A nanobody against a Bacillaceae acylphosphatase

The surface covered by this nanobody was a strand of the Bacillaceae acylphosphatase, together with parts of a neighboring strand and a helix. All structures were computed, and every effect came from comparing modelled interfaces, with nothing measured.

Target: MGIGLWKEVIDVKRYHAIVSGRVQGVGFRFQAQMNAQTHDLTGWVRNKSNGDVELEIQGDPKNIETFFESLHTLRFPAKIKHIEQNEKEPLPHEKKFVIYH

Starting nanobody: EVQLQASGGGLVQAGGSLRLSCAASGSIDEVLKWAWYRQSPGKERELVAKSGRLWTLYADSVKGRFTISNDAAKNTVDLQMNSLKPEDTAVYYCNAILRPAGASSGSTEEVWGQGTQVTVSS

In silico complex, binder last:
């Protein structure tokens, strides 16, 4: 038996984030949804009237870190100038990452 | 050897403001992440704020009141604390994830500063 059994410790965190830069009309919300699904994260994303994108993201903190890192690799013309995040209480039973319109 | 020096604590009345500062000294290539933590008596140390190159993160309890900022040229991080409350009373610690100069393969190191006391009277 070459494979050991070990306990997986699951830590669930939730963050609210405001993303500023050239982030509307450039496929950002769709890419965020795809990245969230790839990393088993739930939450939502929407455009704000001031040109920013607002999102909440929930799941494993390492996957959340990877999610935010992956957003910086978006193709031109998308460009993130800053992401301001705040920790929030996790929601029970959230199953999807959805785009709000 | 890299060291962090925190300063700016003190006694302030509720509703007041303080600015904490933390400077990294030693041979440093780059600071990748900064953080402020705090610890009240009888409680576990908790995150207050973190920042990296293009992002900031705040604990929910300090949102809208505290602002983290850094100066990469000086290797310093500040925490501006406004609208202070008695529950903000704690020892505040700065923390950095950094790349020391001359480290092989670009290895990173986590460094902690000594604490600075913040006391908010009601």
């Amino acid at each position: 038996m070459g494979i050991g059994l070990w306990k997986e410790v699951i830590d669930v965190k939730r963050y609210h984030a405001i993303v500023s830069g050239r982030v509307q009309g450039v496929g950002f919300r769709f890419q965020a949804q795809m990245n969230a699904q790839t990393h088993d994260l739930t939450g939502w994303v929407r455009n704000k009237s001031n040109g920013d994108v607002e999102l909440e993201i929930q799941g494993d903190p390492k996957n959340i870190e990877t999610f935010f890192e992956s957003l910086h690799t978006l193709r031109f013309p998308a460009k993130i100038k800053h992401i301001e995040q705040n920790e929030k209480e996790p929601l029970p039973h959230e199953k999807k990452f959805v785009i709000y319109h | 050897e890299v060291q962090l020096q925190a300063s700016g604590g003190g006694l302030v009345q509720a509703g007041g403001s303080l600015r904490l500062s933390c400077a990294a000294s030693g041979s440093i290539d780059e600071v990748l992440k900064w953080a402020w933590y705090r610890q009240s008596p009888g409680k576990e140390r908790e995150l207050v704020a973190k920042s990296g190159r293009l992002w900031t993160l705040y604990a929910d309890s300090v949102k809208g009141r505290f602002t983290i900022s850094n100066d990469a040229a000086k290797n310093t991080v500040d925490l501006q604390m406004n609208s202070l409350k008695p529950e903000d009373t704690a020892v505040y610690y700065c923390n950095a994830i950094l790349r020391p100069a001359g480290a092989s393969s670009g290895s990173t190191e986590e460094v902690w500063g000594q604490g600075t006391q913040v006391t908010v009277s009601s």

Numbering runs sequentially along each chain. At the start, the binder's CDR2 lay along the target's strand, with L54, T56 and Y58 making backbone hydrogen bonds to target I83, Q85 and E87. Binder K33, in CDR1, formed a salt bridge with target E65 on the helix. Each trial placed one mutation in the best design so far, the parent.

The first trial was L54S, and this variant was predicted to bind less strongly. Binder L54 had rested against target H72 while its backbone paired with I83. Serine offers little nonpolar surface to replace that contact, and no reliable pose emerged.

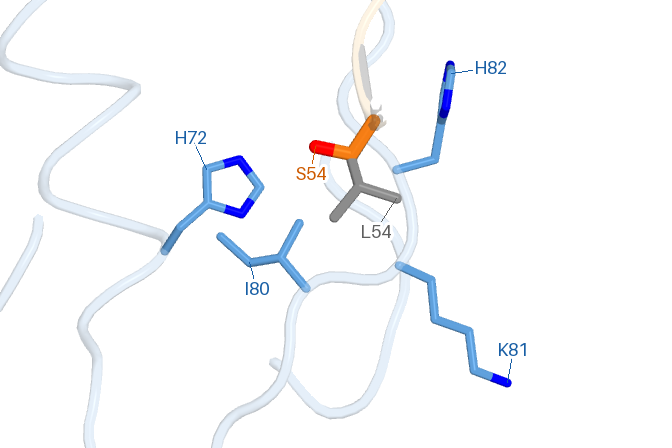
L54S laid onto the parent's pose near target H72 and K81, with the old side chain gray, the new one orange and target residues blue. Throughout, dashed lines are the polar contacts of just the one model drawn; the text goes by what most predictions agree on, which may be fewer bonds.

In the T56R variant, the predicted association was weaker than in the parent. Binder T56 had both packed against target H82 and hydrogen-bonded to it, while its backbone paired with I83 and Q85. Arginine left the placement uncertain, perhaps being too long for a site so close to the strand.

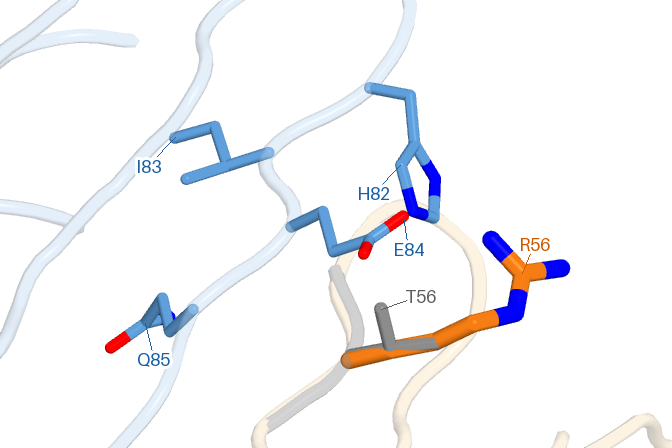
T56R laid onto the parent's pose, beside target H82, I83, E84 and Q85.

With L54M, the predicted affinity fell. Methionine is hydrophobic like leucine, but unbranched and more flexible, and the complex could not be modelled with confidence. Nonpolar character alone was apparently not enough beside target H72.

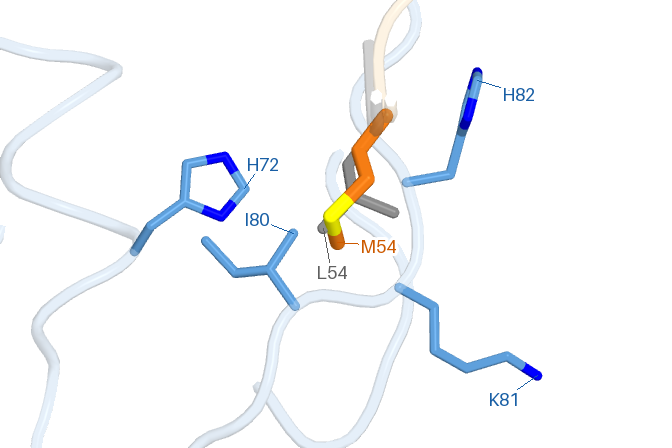
L54M with target H72, I80, K81 and H82.

The T56H variant was expected to bind less strongly. Histidine can form hydrogen bonds, but its ring is bulkier than threonine and may have fitted poorly against target H82. No dependable pose was found.

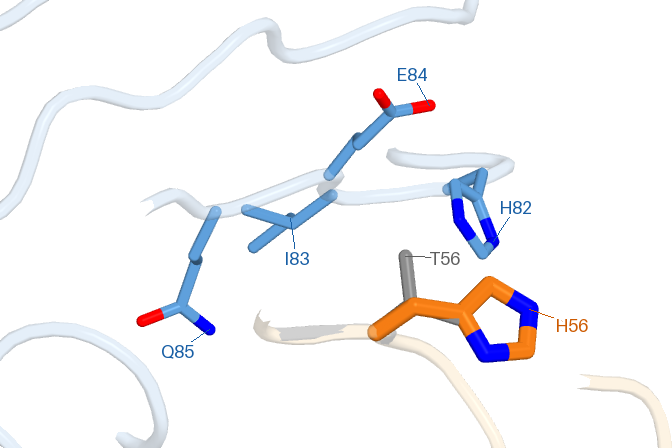
T56H laid onto the parent's pose, beside target H82, I83, E84 and Q85.

In the L54I variant, modelled binding was weaker than in the parent, and the binder's position was unclear. Isoleucine matches leucine in size but branches closer to the backbone, which suggested that shape mattered for the contact with target H72.

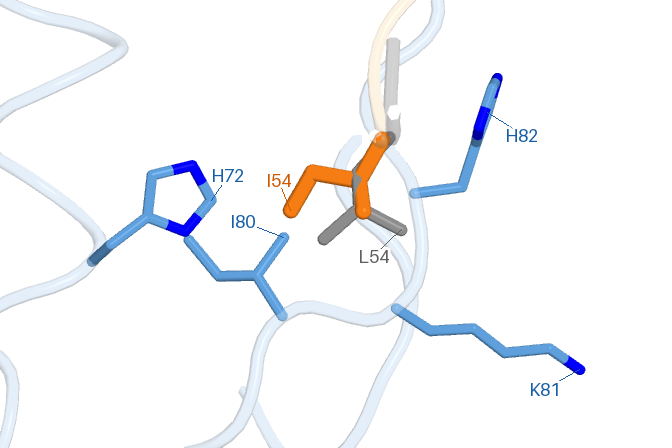
L54I with target H72, I80, K81 and H82.

With L54V, the expected affinity dropped, again without a trustworthy pose. Valine branches like isoleucine and is smaller still, so it may have failed to reach target H72. Leucine stayed.

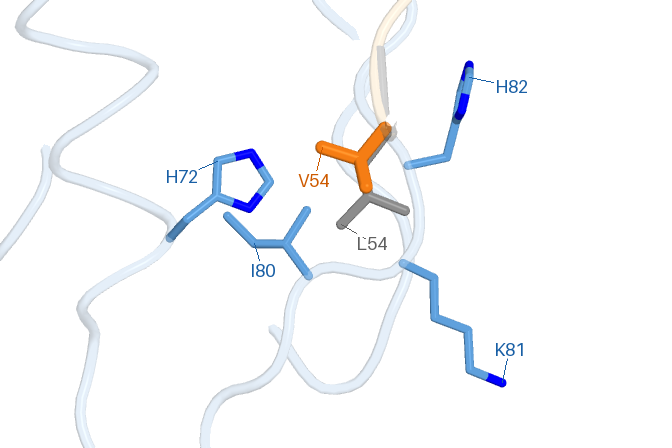
L54V laid onto the parent's pose, near target H72, I80, K81 and H82.

The A59I variant was predicted to bind more strongly, and it became the parent. At this CDR2 position, alanine had only grazed target N86 and E87, and isoleucine merely brushed E87. Such faint contacts did not explain the gain.

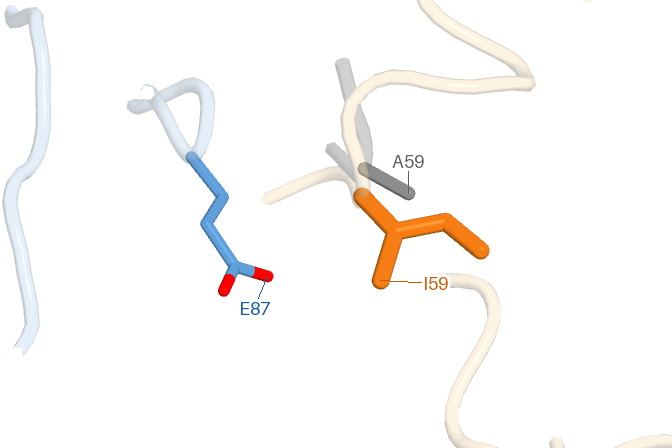
A59I beside target E87.

T56H was then tried on the new parent, and predicted binding was far weaker. Threonine's hydrogen bond and packing with target H82 once more gave way to an unresolved interface, so I59 had not made histidine acceptable.

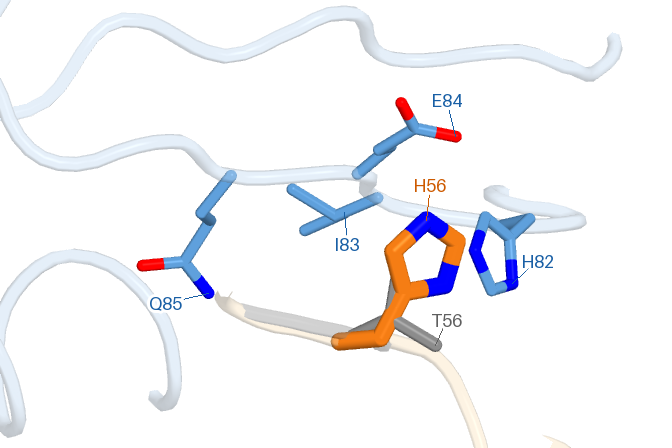
T56H laid onto the pose of the I59 parent, beside target H82, I83, E84 and Q85.

With L57M, the computed affinity fell sharply. Binder L57, also in CDR2, had lain against target Y15 and Q85. Methionine produced no convincing pose, possibly because its flexible chain held those contacts less well and brought no strong polar interaction in exchange.

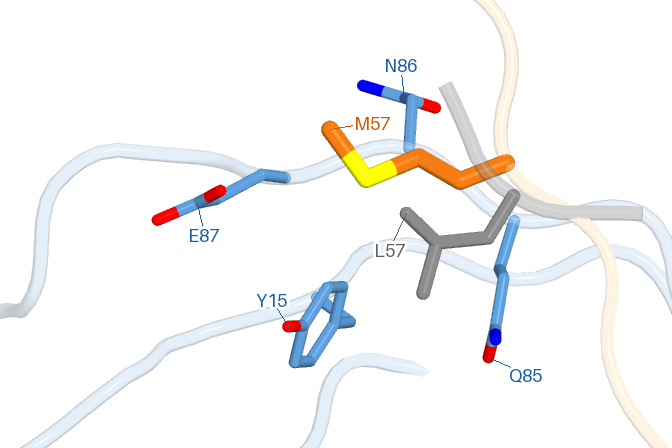
L57M with target Y15, Q85, N86 and E87.

The L54R variant was predicted to bind less strongly. A long, charged side chain replaced the leucine that had leaned on target H72, and the docking became uncertain. Like the earlier substitutions here, it pointed to a preference for leucine's particular shape.

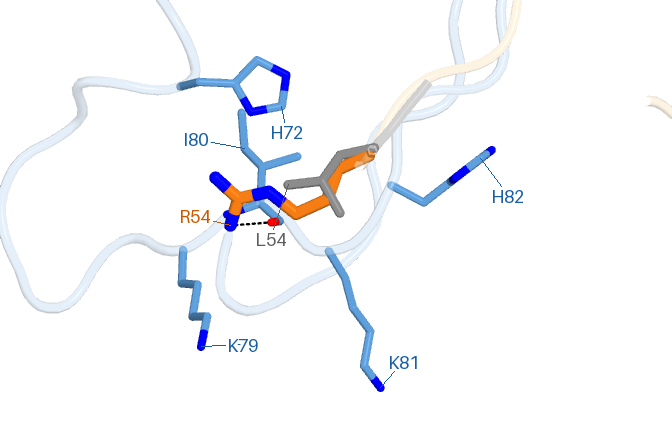
L54R with target H72, K79, I80, K81 and H82.

In the L57R variant, the predicted association was stronger than in the parent, and the mutation was carried forward. Arginine kept leucine's packing against target Y15 and Q85, and added a hydrogen bond to Q85 and a salt bridge with E65. Binder K33 lost its own bridge to E65, so the glutamate effectively changed partners. Arginine plausibly suited the site because its hydrocarbon stem could pack while its charged tip reached the helix.

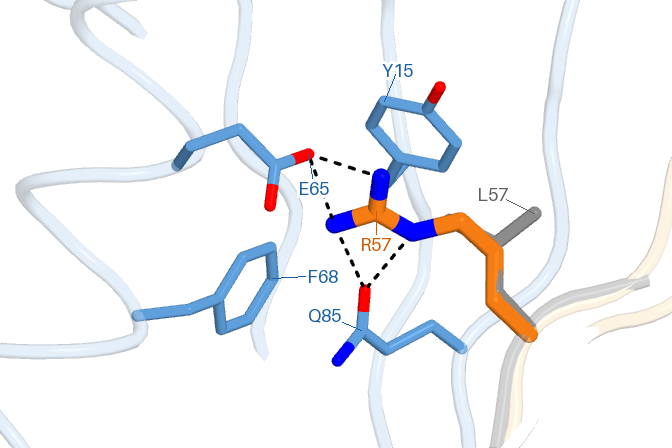
L57R with target Y15, E65, F68 and Q85.

With L32D, the predicted affinity rose, and this design became the parent. Neither leucine nor aspartate at this CDR1 position made a lasting contact with the target, so the interface offered no direct explanation.

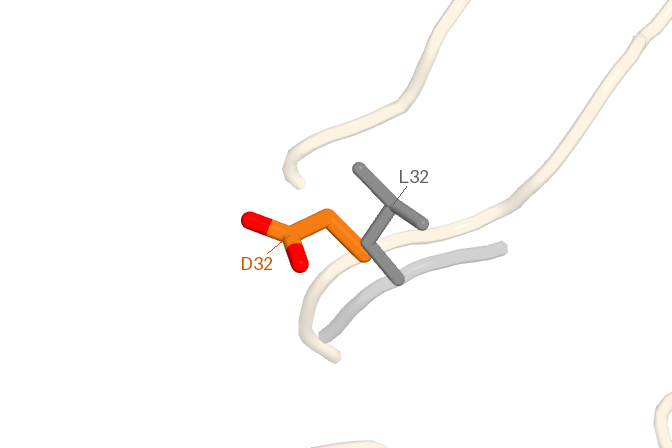
L32D, with no target residue close enough to be drawn.

The Y58I variant was expected to bind far less strongly. Binder Y58 had packed against target E84. Isoleucine kept the backbone hydrogen bonds to Q85 and E87 but packed against N86 instead. Binder D60 and K63 gained hydrogen bonds to N86, while binder L54 lost a contact that it made with target K81 in the parent. The new bonds apparently could not make up for the lost packing, including that of tyrosine's broad ring on E84.

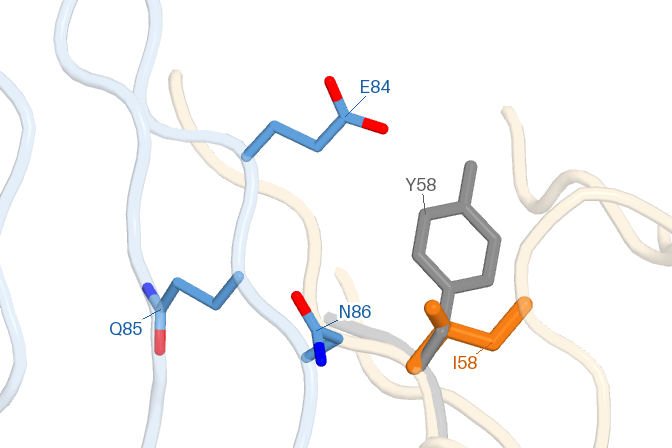
Y58I with target E84, Q85 and N86.

In the T56N variant, modelled binding was about as strong as in the parent, which was retained. Asparagine preserved the packing on target H82 and the backbone pairing with I83 and Q85, but traded the hydrogen bond to H82 for one to E84. Binder L54 also gained a backbone hydrogen bond to H82. Given the arginine and histidine results, position 56 seemed to accept small polar residues more readily than large ones.

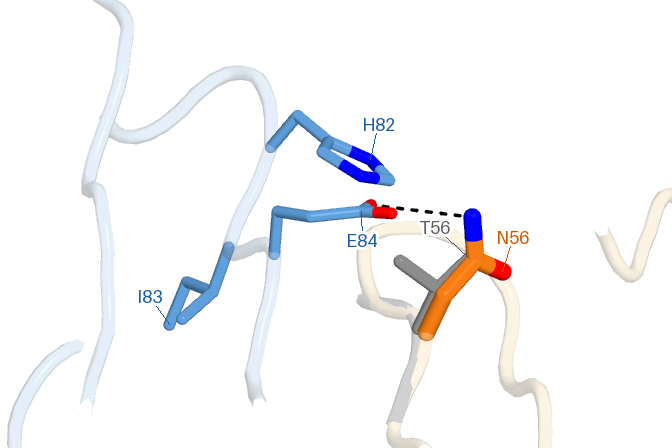
T56N with target H82, I83 and E84.

With R57S, the predicted affinity dropped steeply, and no credible pose remained. Serine was presumably too short either to cover target Y15 and Q85 or to reach E65, and it had no charge for a salt bridge.

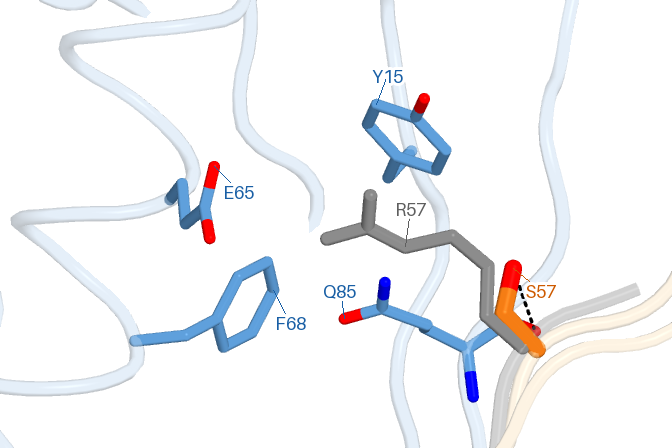
R57S with target Y15, E65, F68 and Q85.

The R57L variant was predicted to bind far less strongly. The restored leucine still packed against target Y15 and Q85, and binder K33 recovered its bridge to E65, but arginine's salt bridge and hydrogen bond were gone. This reversal suggested that packing at position 57 worked best combined with those polar contacts, and that K33 was no equivalent substitute.

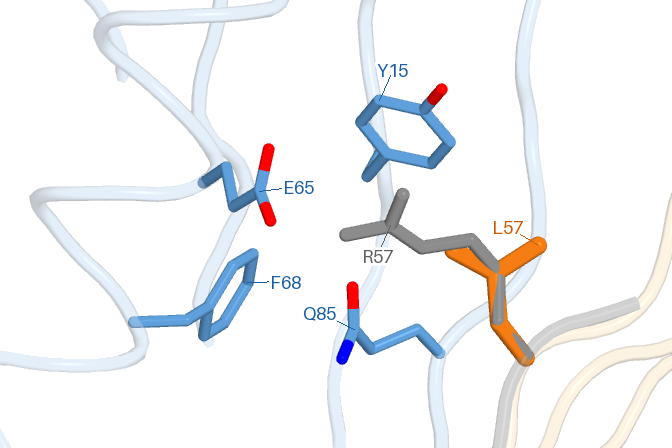
R57L with target Y15, E65, F68 and Q85.

The best design overall carried L32D, L57R and A59I. It was predicted to bind far more strongly than the starting nanobody, with moderate confidence in the modelled interface.

Final nanobody: EVQLQASGGGLVQAGGSLRLSCAASGSIDEVDKWAWYRQSPGKERELVAKSGRLWTRYIDSVKGRFTISNDAAKNTVDLQMNSLKPEDTAVYYCNAILRPAGASSGSTEEVWGQGTQVTVSS

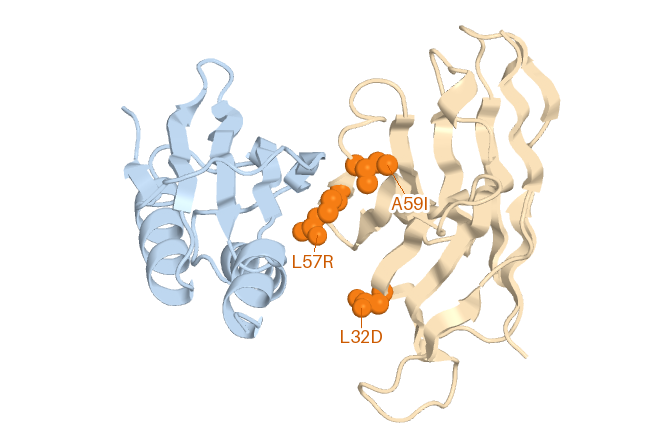
The whole final complex, with the target pale blue, the binder pale orange and the side chains that differ from the start as orange spheres.

For this target, the predictions favored a CDR2 paired backbone to backbone with target I83, Q85 and E87, with binder positions 54 to 58 carrying the interface. They favored leucine at 54 against target H72 and K81, a small polar threonine or asparagine at 56 beside H82, and tyrosine at 58 against E84. At 57 they favored arginine, which packed on target Y15 and Q85, hydrogen-bonded to Q85 and paired with E65. Binder W55 against target I83 and framework K63 against target N86 completed the interface, though neither was varied. Aspartate at 32 and isoleucine at 59 helped for reasons the contacts did not reveal. The changes to avoid, on these predictions, were replacing L54 even with similar hydrophobic residues, putting bulky side chains at 56, using serine, leucine or methionine at 57, and exchanging the ring at 58 for isoleucine.